Mutating a nanobody against Thalassospira gluconokinase

The surface that this nanobody covered on gluconokinase from Thalassospira combined a glycine-rich loop, an acidic stretch, an exposed helix and a largely hydrophobic loop. All structures and effects described here came from a predictive model rather than from measurement, and may not reflect real binding.

Target sequence: MAGGLAIKAEFVIVMGVSGSGKTAVAKGLASIMNGVWLDADDYHPPQNVENMRNGIPLDDEMRWPWLASLGAAAKEVAHGIEPNHVSPKIFIACSALKRRYRDFLRDHMAPVTFVFLDGSREVIRSRLDRRVGHFMPPGLLDSQLADLEPLGPDEISVTVSIDAPIEAVVSTAAARLAAGEIDSPSTKTHNTAGKPVTQGEDR

Starting nanobody sequence: QVQLVESGGGLVQPGGSLRLSCAASRSIFFAKASGWYRQAPGKERESVASHFLNGETNYADSVKGRFTISRDNAKNTVYLQMNSLKPEDTAVYYCTTLRLDSDKESWGQGTQVTVSS

A model of the two together, with the target as the first chain:
Amino acid sequence: MAGGLAIKAEFVIVMGVSGSGKTAVAKGLASIMNGVWLDADDYHPPQNVENMRNGIPLDDEMRWPWLASLGAAAKEVAHGIEPNHVSPKIFIACSALKRRYRDFLRDHMAPVTFVFLDGSREVIRSRLDRRVGHFMPPGLLDSQLADLEPLGPDEISVTVSIDAPIEAVVSTAAARLAAGEIDSPSTKTHNTAGKPVTQGEDR
Amino acid sequence: QVQLVESGGGLVQPGGSLRLSCAASRSIFFAKASGWYRQAPGKERESVASHFLNGETNYADSVKGRFTISRDNAKNTVYLQMNSLKPEDTAVYYCTTLRLDSDKESWGQGTQVTVSS
Repeated sequence: MAGGLAIKAEFVIVMGVSGSGKTAVAKGLASIMNGVWLDADDYHPPQNVENMRNGIPLDDEMRWPWLASLGAAAKEVAHGIEPNHVSPKIFIACSALKRRYRDFLRDHMAPVTFVFLDGSREVIRSRLDRRVGHFMPPGLLDSQLADLEPLGPDEISVTVSIDAPIEAVVSTAAARLAAGEIDSPSTKTHNTAGKPVTQGEDR
Repeated sequence: QVQLVESGGGLVQPGGSLRLSCAASRSIFFAKASGWYRQAPGKERESVASHFLNGETNYADSVKGRFTISRDNAKNTVYLQMNSLKPEDTAVYYCTTLRLDSDKESWGQGTQVTVSS
């Protein structure tokens, strides 16, 4: 085997619904942990940009090239990190609400840890109400909460409550990431009926 | 980088009209939300009107029926038509956008609207 094993950037996707603070937390983590951060919205392919300019909303056919572009950019950043950098981390602000989006990201950058910014409707609404007239209508928040699929037991994750000042959210996430303290797989699966059993599961 | 350029502000008499424009120097059209905030002297910044990607709009109660927000996707521009202007509408008006996925905000430098006899 070649020397220089485990020159591994760690990819950290800071995820959550609108209003959860994804950008602020990704930037804060990068600062505290001497990493870099990326905003997923910087990586929309030109065709997607043109489609949305013409009123075509983002759908999954447009989403896959976008997430692929994000993965390519994250890997390019990782490739540019000096070989002797200890445990470089690349933080990515991306909503990643559905399991299939998270699966795609894991296929296009590895290893991935998800930092899930957890807030109830009430907490997120309270934060929005304290800010002057938020852009997002209540129905849009409900739609995003409905889109949110819980993290599964096979997804490496750190769940952090956003019912705290931004600095506390960032420091809590950073401490858990540094200590390797990830969410328990059994805790993540208790409230889900799970996937349907398939014929292939006995193989 | 997205730059937002407001125009159309100025001095107008009560009951008059103004149309504000906000043009993006680059790709603003895919923003989750675009809109207008205003700040009067000595007051906090407040939302005036919002246009969401799904086509919905929202207005502050104080401007409902008098102000209309619209978007021209071909020109990558958001407009605020302000009719029946009152002295209370005197403020600096800011164009803003909220990015599609990350919620990053962008703000213009603002344009002054003064309603005075």

Residues are numbered sequentially along each chain, without an antibody numbering scheme. At the start, the binder's CDR3 made polar contacts with target residues Ser18 to Thr23 and Asp39 to Asp42. CDR1 reached the target helix bearing Val49, Met52 and Arg53, while residues from the CDRs and framework gathered around the target's Phe135. Every mutation below was made in the binder, and each design was compared with the incumbent, the best design up to that point.

1. The Gly35Arg + Phe52Tyr design was predicted to bind far less tightly than the incumbent, and the model could not place it reliably. Gly35 in CDR1 had grazed the target's Phe135, while Phe52 in CDR2 had rested against target Phe135, Met136 and Pro137. A long, charged arginine may have crowded this hydrophobic spot, or the tyrosine hydroxyl may have suited it poorly. Both were discarded.

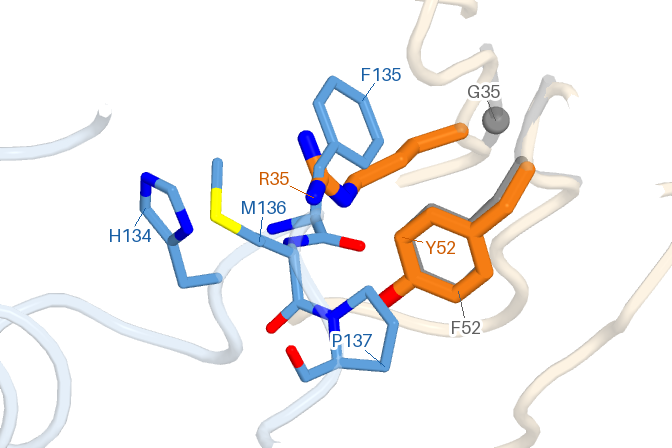
Gly35Arg + Phe52Tyr overlaid on the incumbent's pose near target Phe135, Met136 and Pro137, with old side chains in gray, new ones in orange and target residues in blue. These views use one predicted model apiece and draw its polar contacts as dashes; the text goes by what most predictions agree on, which may be fewer bonds.

2. With Gly35Ala + Ser102Gly present, the binder's hold was expected to loosen greatly, and no trustworthy pose emerged. Ser102 in CDR3 had hydrogen-bonded to target Thr23 and Asp41 through its backbone, and to Asp39 and Asp41 through its hydroxyl. Glycine removed that hydroxyl and probably made the loop more flexible, although the added methyl at position 35 could also have been responsible. The starting design stayed.

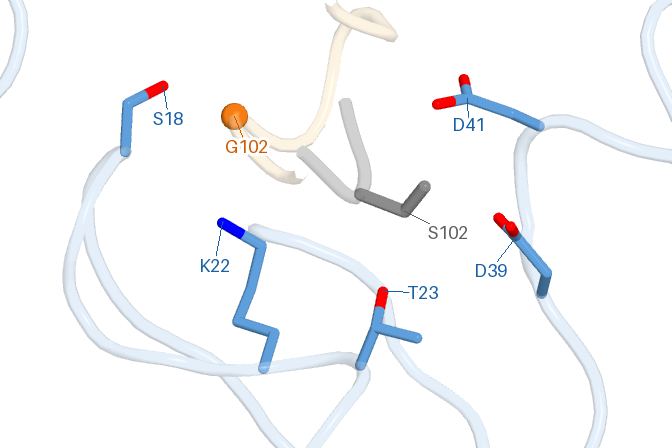
Ser102Gly overlaid on the incumbent's pose beside target Thr23, Asp39 and Asp41.

3. For Leu98Tyr + Ser102His, modelled binding deteriorated sharply, leaving the binder's placement uncertain. Leu98 in CDR3 had lain against the target's Phe135. Both mutations introduced rings, and histidine may have been too large for the polar niche that serine had occupied between the target's aspartates. Neither was kept.

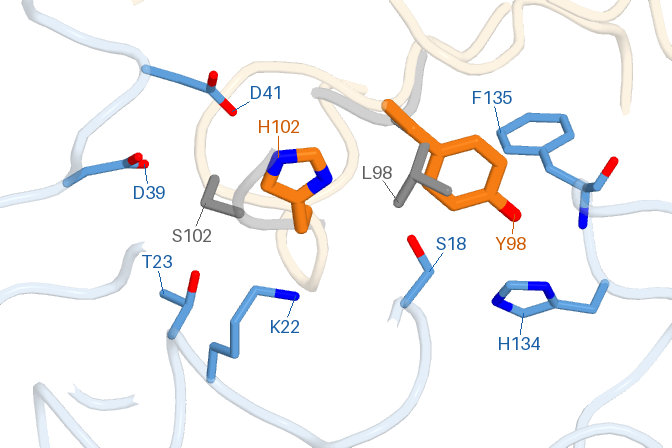
Leu98Tyr + Ser102His overlaid on the incumbent's pose near target Phe135, Asp39 and Asp41.

4. Leu100Met + Asp101Glu left the nanobody about an equally good binder in the prediction. In CDR3, Met100 retained leucine's contacts with target Asp41 and Met52 and also reached Leu58. Glu101 preserved the hydrogen bonds to target Lys22, Asp41 and Ser95 and still touched Trp66. These conservative changes seemed to fit without adding much, and the incumbent remained.

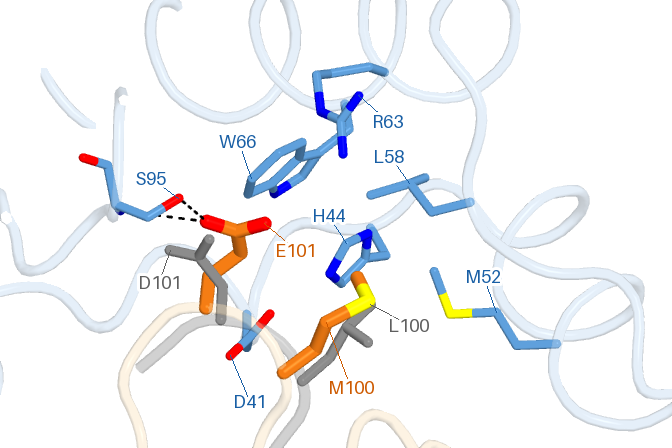
Leu100Met + Asp101Glu near target Asp41, Met52, Leu58, Trp66 and Ser95.

5. The Ala33Met + Leu98Ile design was predicted to bind more tightly than the incumbent. Met33 in CDR1 and Ile98 in CDR3 both met the target's Phe135, as their predecessors had. Binder Tyr37 shifted its contact from Phe135 to target Val132, while binder Thr96 lost Phe135 and binder Lys32 lost target Leu140. The reshaped hydrophobic side chains may have fitted the loop better, though the contacts alone did not explain the gain. Both mutations were carried forward.

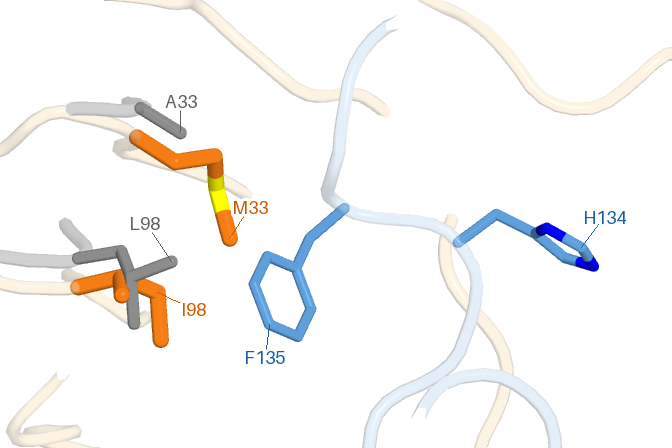
Ala33Met + Leu98Ile beside target His134 and Phe135.

6. With Phe30Val + Lys104His in place, the computed grip held roughly steady. In CDR1, Val30 kept phenylalanine's contact with target His44 but exchanged Met52 for Val49. In CDR3, His104 still touched target Thr23 but not Trp37, which lysine had reached. Binder Tyr37 and Phe52 lost target Val132 and Met136, respectively. An aromatic ring thus appeared dispensable at position 30, but the pair was not adopted.

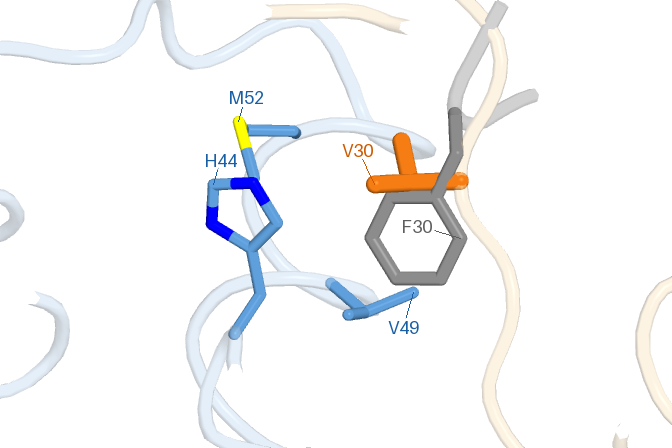
Phe30Val among target His44, Val49 and Met52.

7. For Lys32Leu + Lys104Ala, predicted binding improved. Lys32 in CDR1 had hydrogen-bonded to target Ser18, whereas leucine settled against Met136, a suitably nonpolar partner. Ala104 kept target Thr23 and gave up Trp37. Binder Tyr37 gained hydrogen bonds to the backbone of target Arg131 and Gly133, and binder Phe52 reached Val132, although binder Asp103 lost its bond to Ser18. Closer seating against the hydrophobic loop may have outweighed the losses. Neither mutation could be credited separately, and both entered the incumbent.

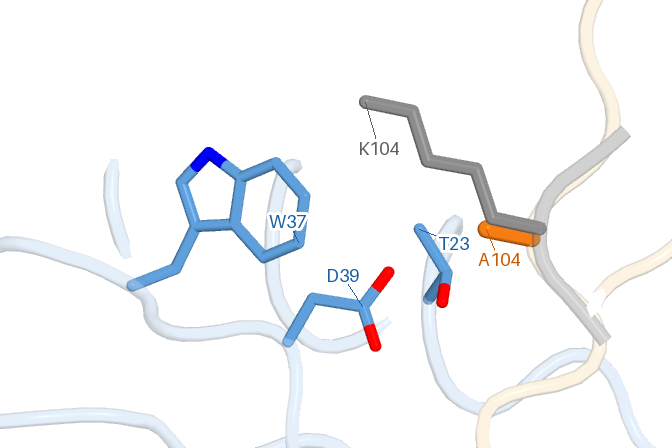
Lys104Ala near target Thr23, Trp37 and Asp39.

8. Phe29Ile + Ser102Lys left the nanobody a much weaker predicted binder, without a dependable pose. Phe29 in CDR1 had leaned on target Val49, Met52 and Arg53, and isoleucine preserved its hydrophobic character. Lysine at 102 might have seemed a good match for the target's aspartates, but it was probably too long for the serine's niche. The pair was dropped.

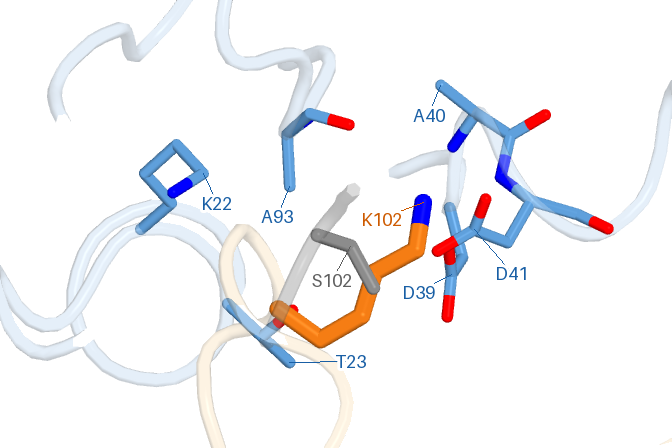
Ser102Lys overlaid on the incumbent's pose near target Thr23, Asp39, Asp41 and Ala93.

9. The Phe29Val + Asp101Glu design was expected to bind more tightly than the incumbent. Despite its smaller size, Val29 still contacted target Val49, Met52 and Arg53. Glu101 lost the backbone hydrogen bond to target Lys22, but lay against Asp41 and added a backbone-to-backbone bond with Ser95. Asp101Glu had brought no clear gain in design 4, so the benefit may have depended on valine or on the mutations adopted since. This design became the incumbent.

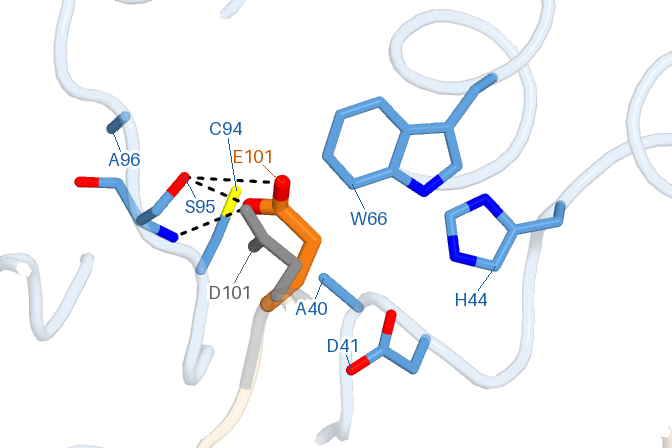
Asp101Glu beside target Asp41, Trp66 and Ser95.

10. Given Arg26Lys + Ala104Ser, the binder's hold was predicted to stay about the same. Lys26 in CDR1 reproduced arginine's salt bridge with target Asp42, suggesting that either positive side chain would serve. Ser104 stayed against target Thr23 and added a backbone hydrogen bond to it, with no evident benefit. The incumbent was retained.

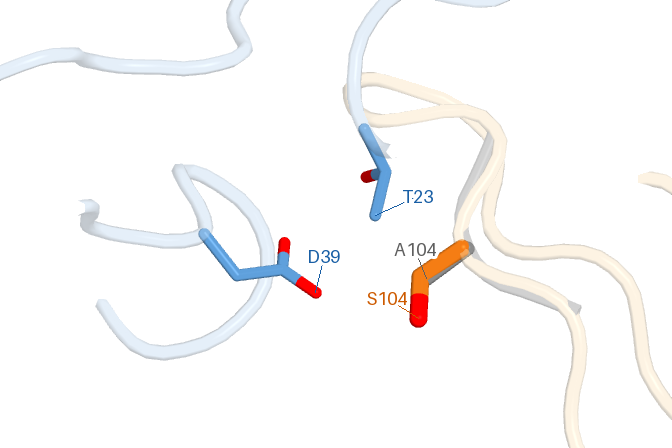
Ala104Ser near target Thr23 and Asp39.

11. For Ser27Met + Ser102Lys, computed binding fell steeply, and the model found no convincing arrangement. Ser27 in CDR1 had only brushed target Val49 and Arg53. Ser102, by contrast, now sat against target Ala93 while bonding to Thr23, Asp39 and Asp41. A second large loss with lysine, alongside a different partner mutation, pointed toward position 102. Both changes were rejected.

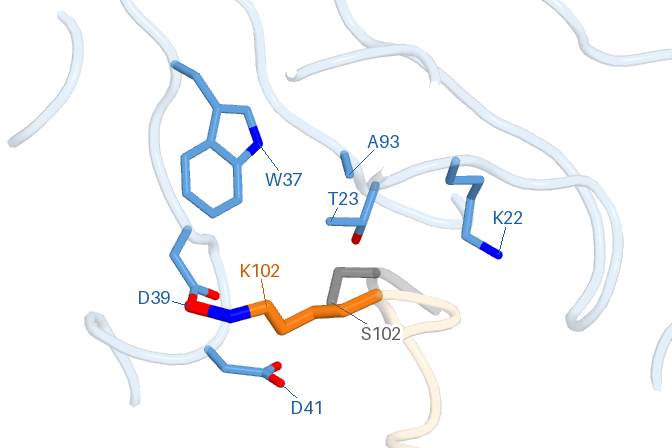
Ser102Lys near target Thr23, Asp39, Asp41 and Ala93.

12. Phe52Ser + Ser102Pro made the nanobody a far weaker binder in the model, again with no reliable placement. Serine removed the CDR2 ring that had covered target Met136, Pro137 and Leu140. Proline removed both the hydroxyl and the backbone NH at 102, the groups able to donate hydrogen bonds to the target's aspartates. Either loss could have sufficed, and neither mutation was kept.

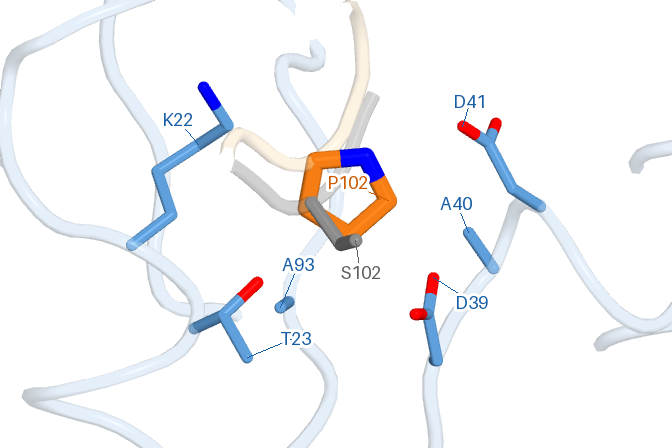
Ser102Pro near target Thr23, Asp39, Asp41 and Ala93.

13. The Ser27Tyr + Phe30His design was predicted to bind about as tightly as the incumbent. Tyr27 hydrogen-bonded to the backbone of target Asp41 and took over His44 and Val49 from Phe30, while His30 lay against target Met52 and Leu58. Binder Asn76 and Asp103 gained polar links to target Arg53 and Arg131, respectively. However, binder Val29 lost target Val49, and binder Glu101 and Ser102 lost bonds to Ser95 and Asp41. Gains and losses apparently cancelled, so the incumbent stood.

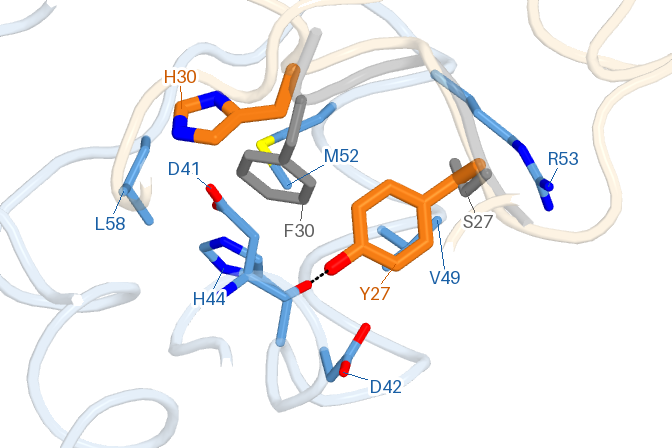
Ser27Tyr + Phe30His near target Asp41, His44, Val49, Met52 and Leu58.

14. With Glu101Arg + Ser102His present, the modelled hold loosened drastically, and the pose became uncertain. Glu101 had fitted against target Asp41 and Trp66 while hydrogen-bonding to Ser95. Arginine reversed its charge and added length, and histidine enlarged its neighbor, probably disrupting the close fit of the CDR3 tip. The pair was set aside.

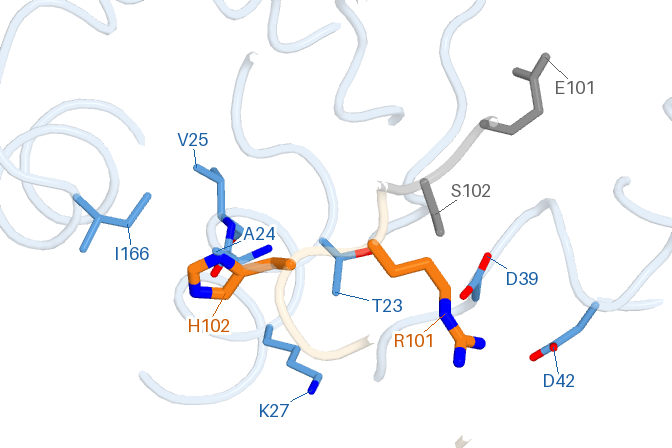
Glu101Arg + Ser102His overlaid on the incumbent's pose near target Thr23, Lys27, Asp39 and Asp42.

15. For Phe52Leu + Asp103Gln, predicted binding deteriorated greatly. Leu52 kept target Pro137 but lost Met136 and Leu140. In CDR3, Asp103 had formed a salt bridge with target Lys22 and hydrogen bonds to the backbone from Gly19 to Lys22. Neutral glutamine retained only Gly19 among these, while touching and bonding to Ser18. Binder Ser50 gained target Phe135, but binder Asn54, Glu56 and Leu100 lost contacts. Such glycine-rich loops typically cradle anions, so losing the charge probably mattered, though the smaller side chain at 52 may have shared the blame. Neither was adopted.

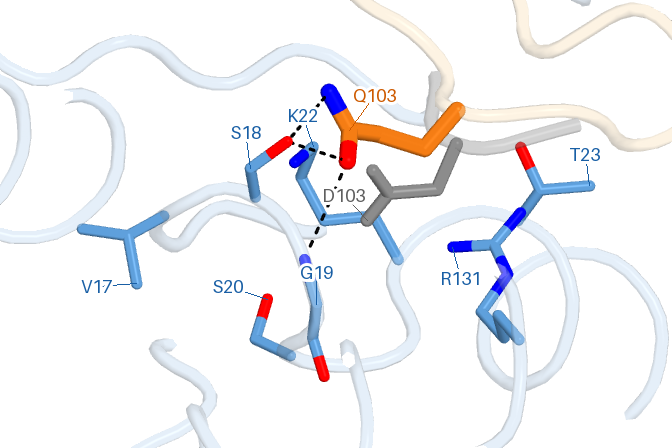
Asp103Gln beside target Ser18, Gly19, Ser20 and Lys22.

The best design overall was design 9, carrying Phe29Val + Lys32Leu + Ala33Met + Leu98Ile + Asp101Glu + Lys104Ala. It was predicted to bind far better than the starting nanobody, with a confidently modelled interface.

Final nanobody sequence: QVQLVESGGGLVQPGGSLRLSCAASRSIVFALMSGWYRQAPGKERESVASHFLNGETNYADSVKGRFTISRDNAKNTVYLQMNSLKPEDTAVYYCTTIRLESDAESWGQGTQVTVSS

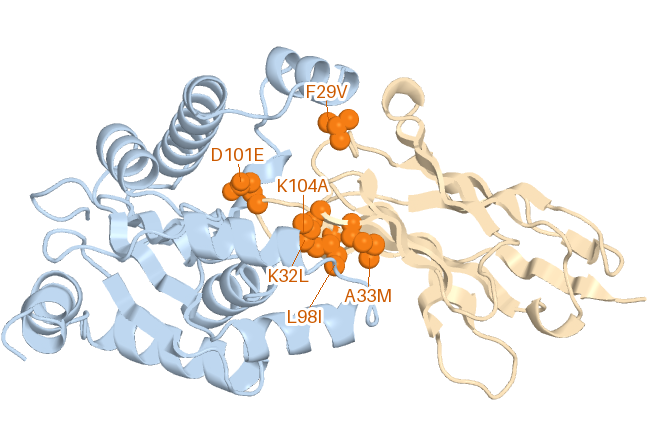
The whole final complex, with the target in pale blue, the binder in pale orange and side chains that differ from the start as orange spheres.

For this target, the predictions favored a closely fitted polar CDR3. That meant binder Arg99 pairing with target Asp39 and Asp42, an acidic residue at 101 beside Ser95, a small hydroxyl-bearing serine at 102, and aspartate at 103 in the glycine-rich loop. Along the target's Val132 to Leu140, they favored nonpolar binder side chains such as Leu32, Met33 and Phe52, supported by hydrogen bonds from Tyr37, with isoleucine accepted at 98. Valine at binder position 29 sufficed against the helix, either arginine or lysine served at 26, and positions 27, 30 and 104 tolerated some variety. The predictions argued against replacing binder Ser102, Phe52 or Gly35, neutralizing Asp103, or placing tyrosine at 98 or arginine at 101, although each of these changes was tested only alongside another mutation.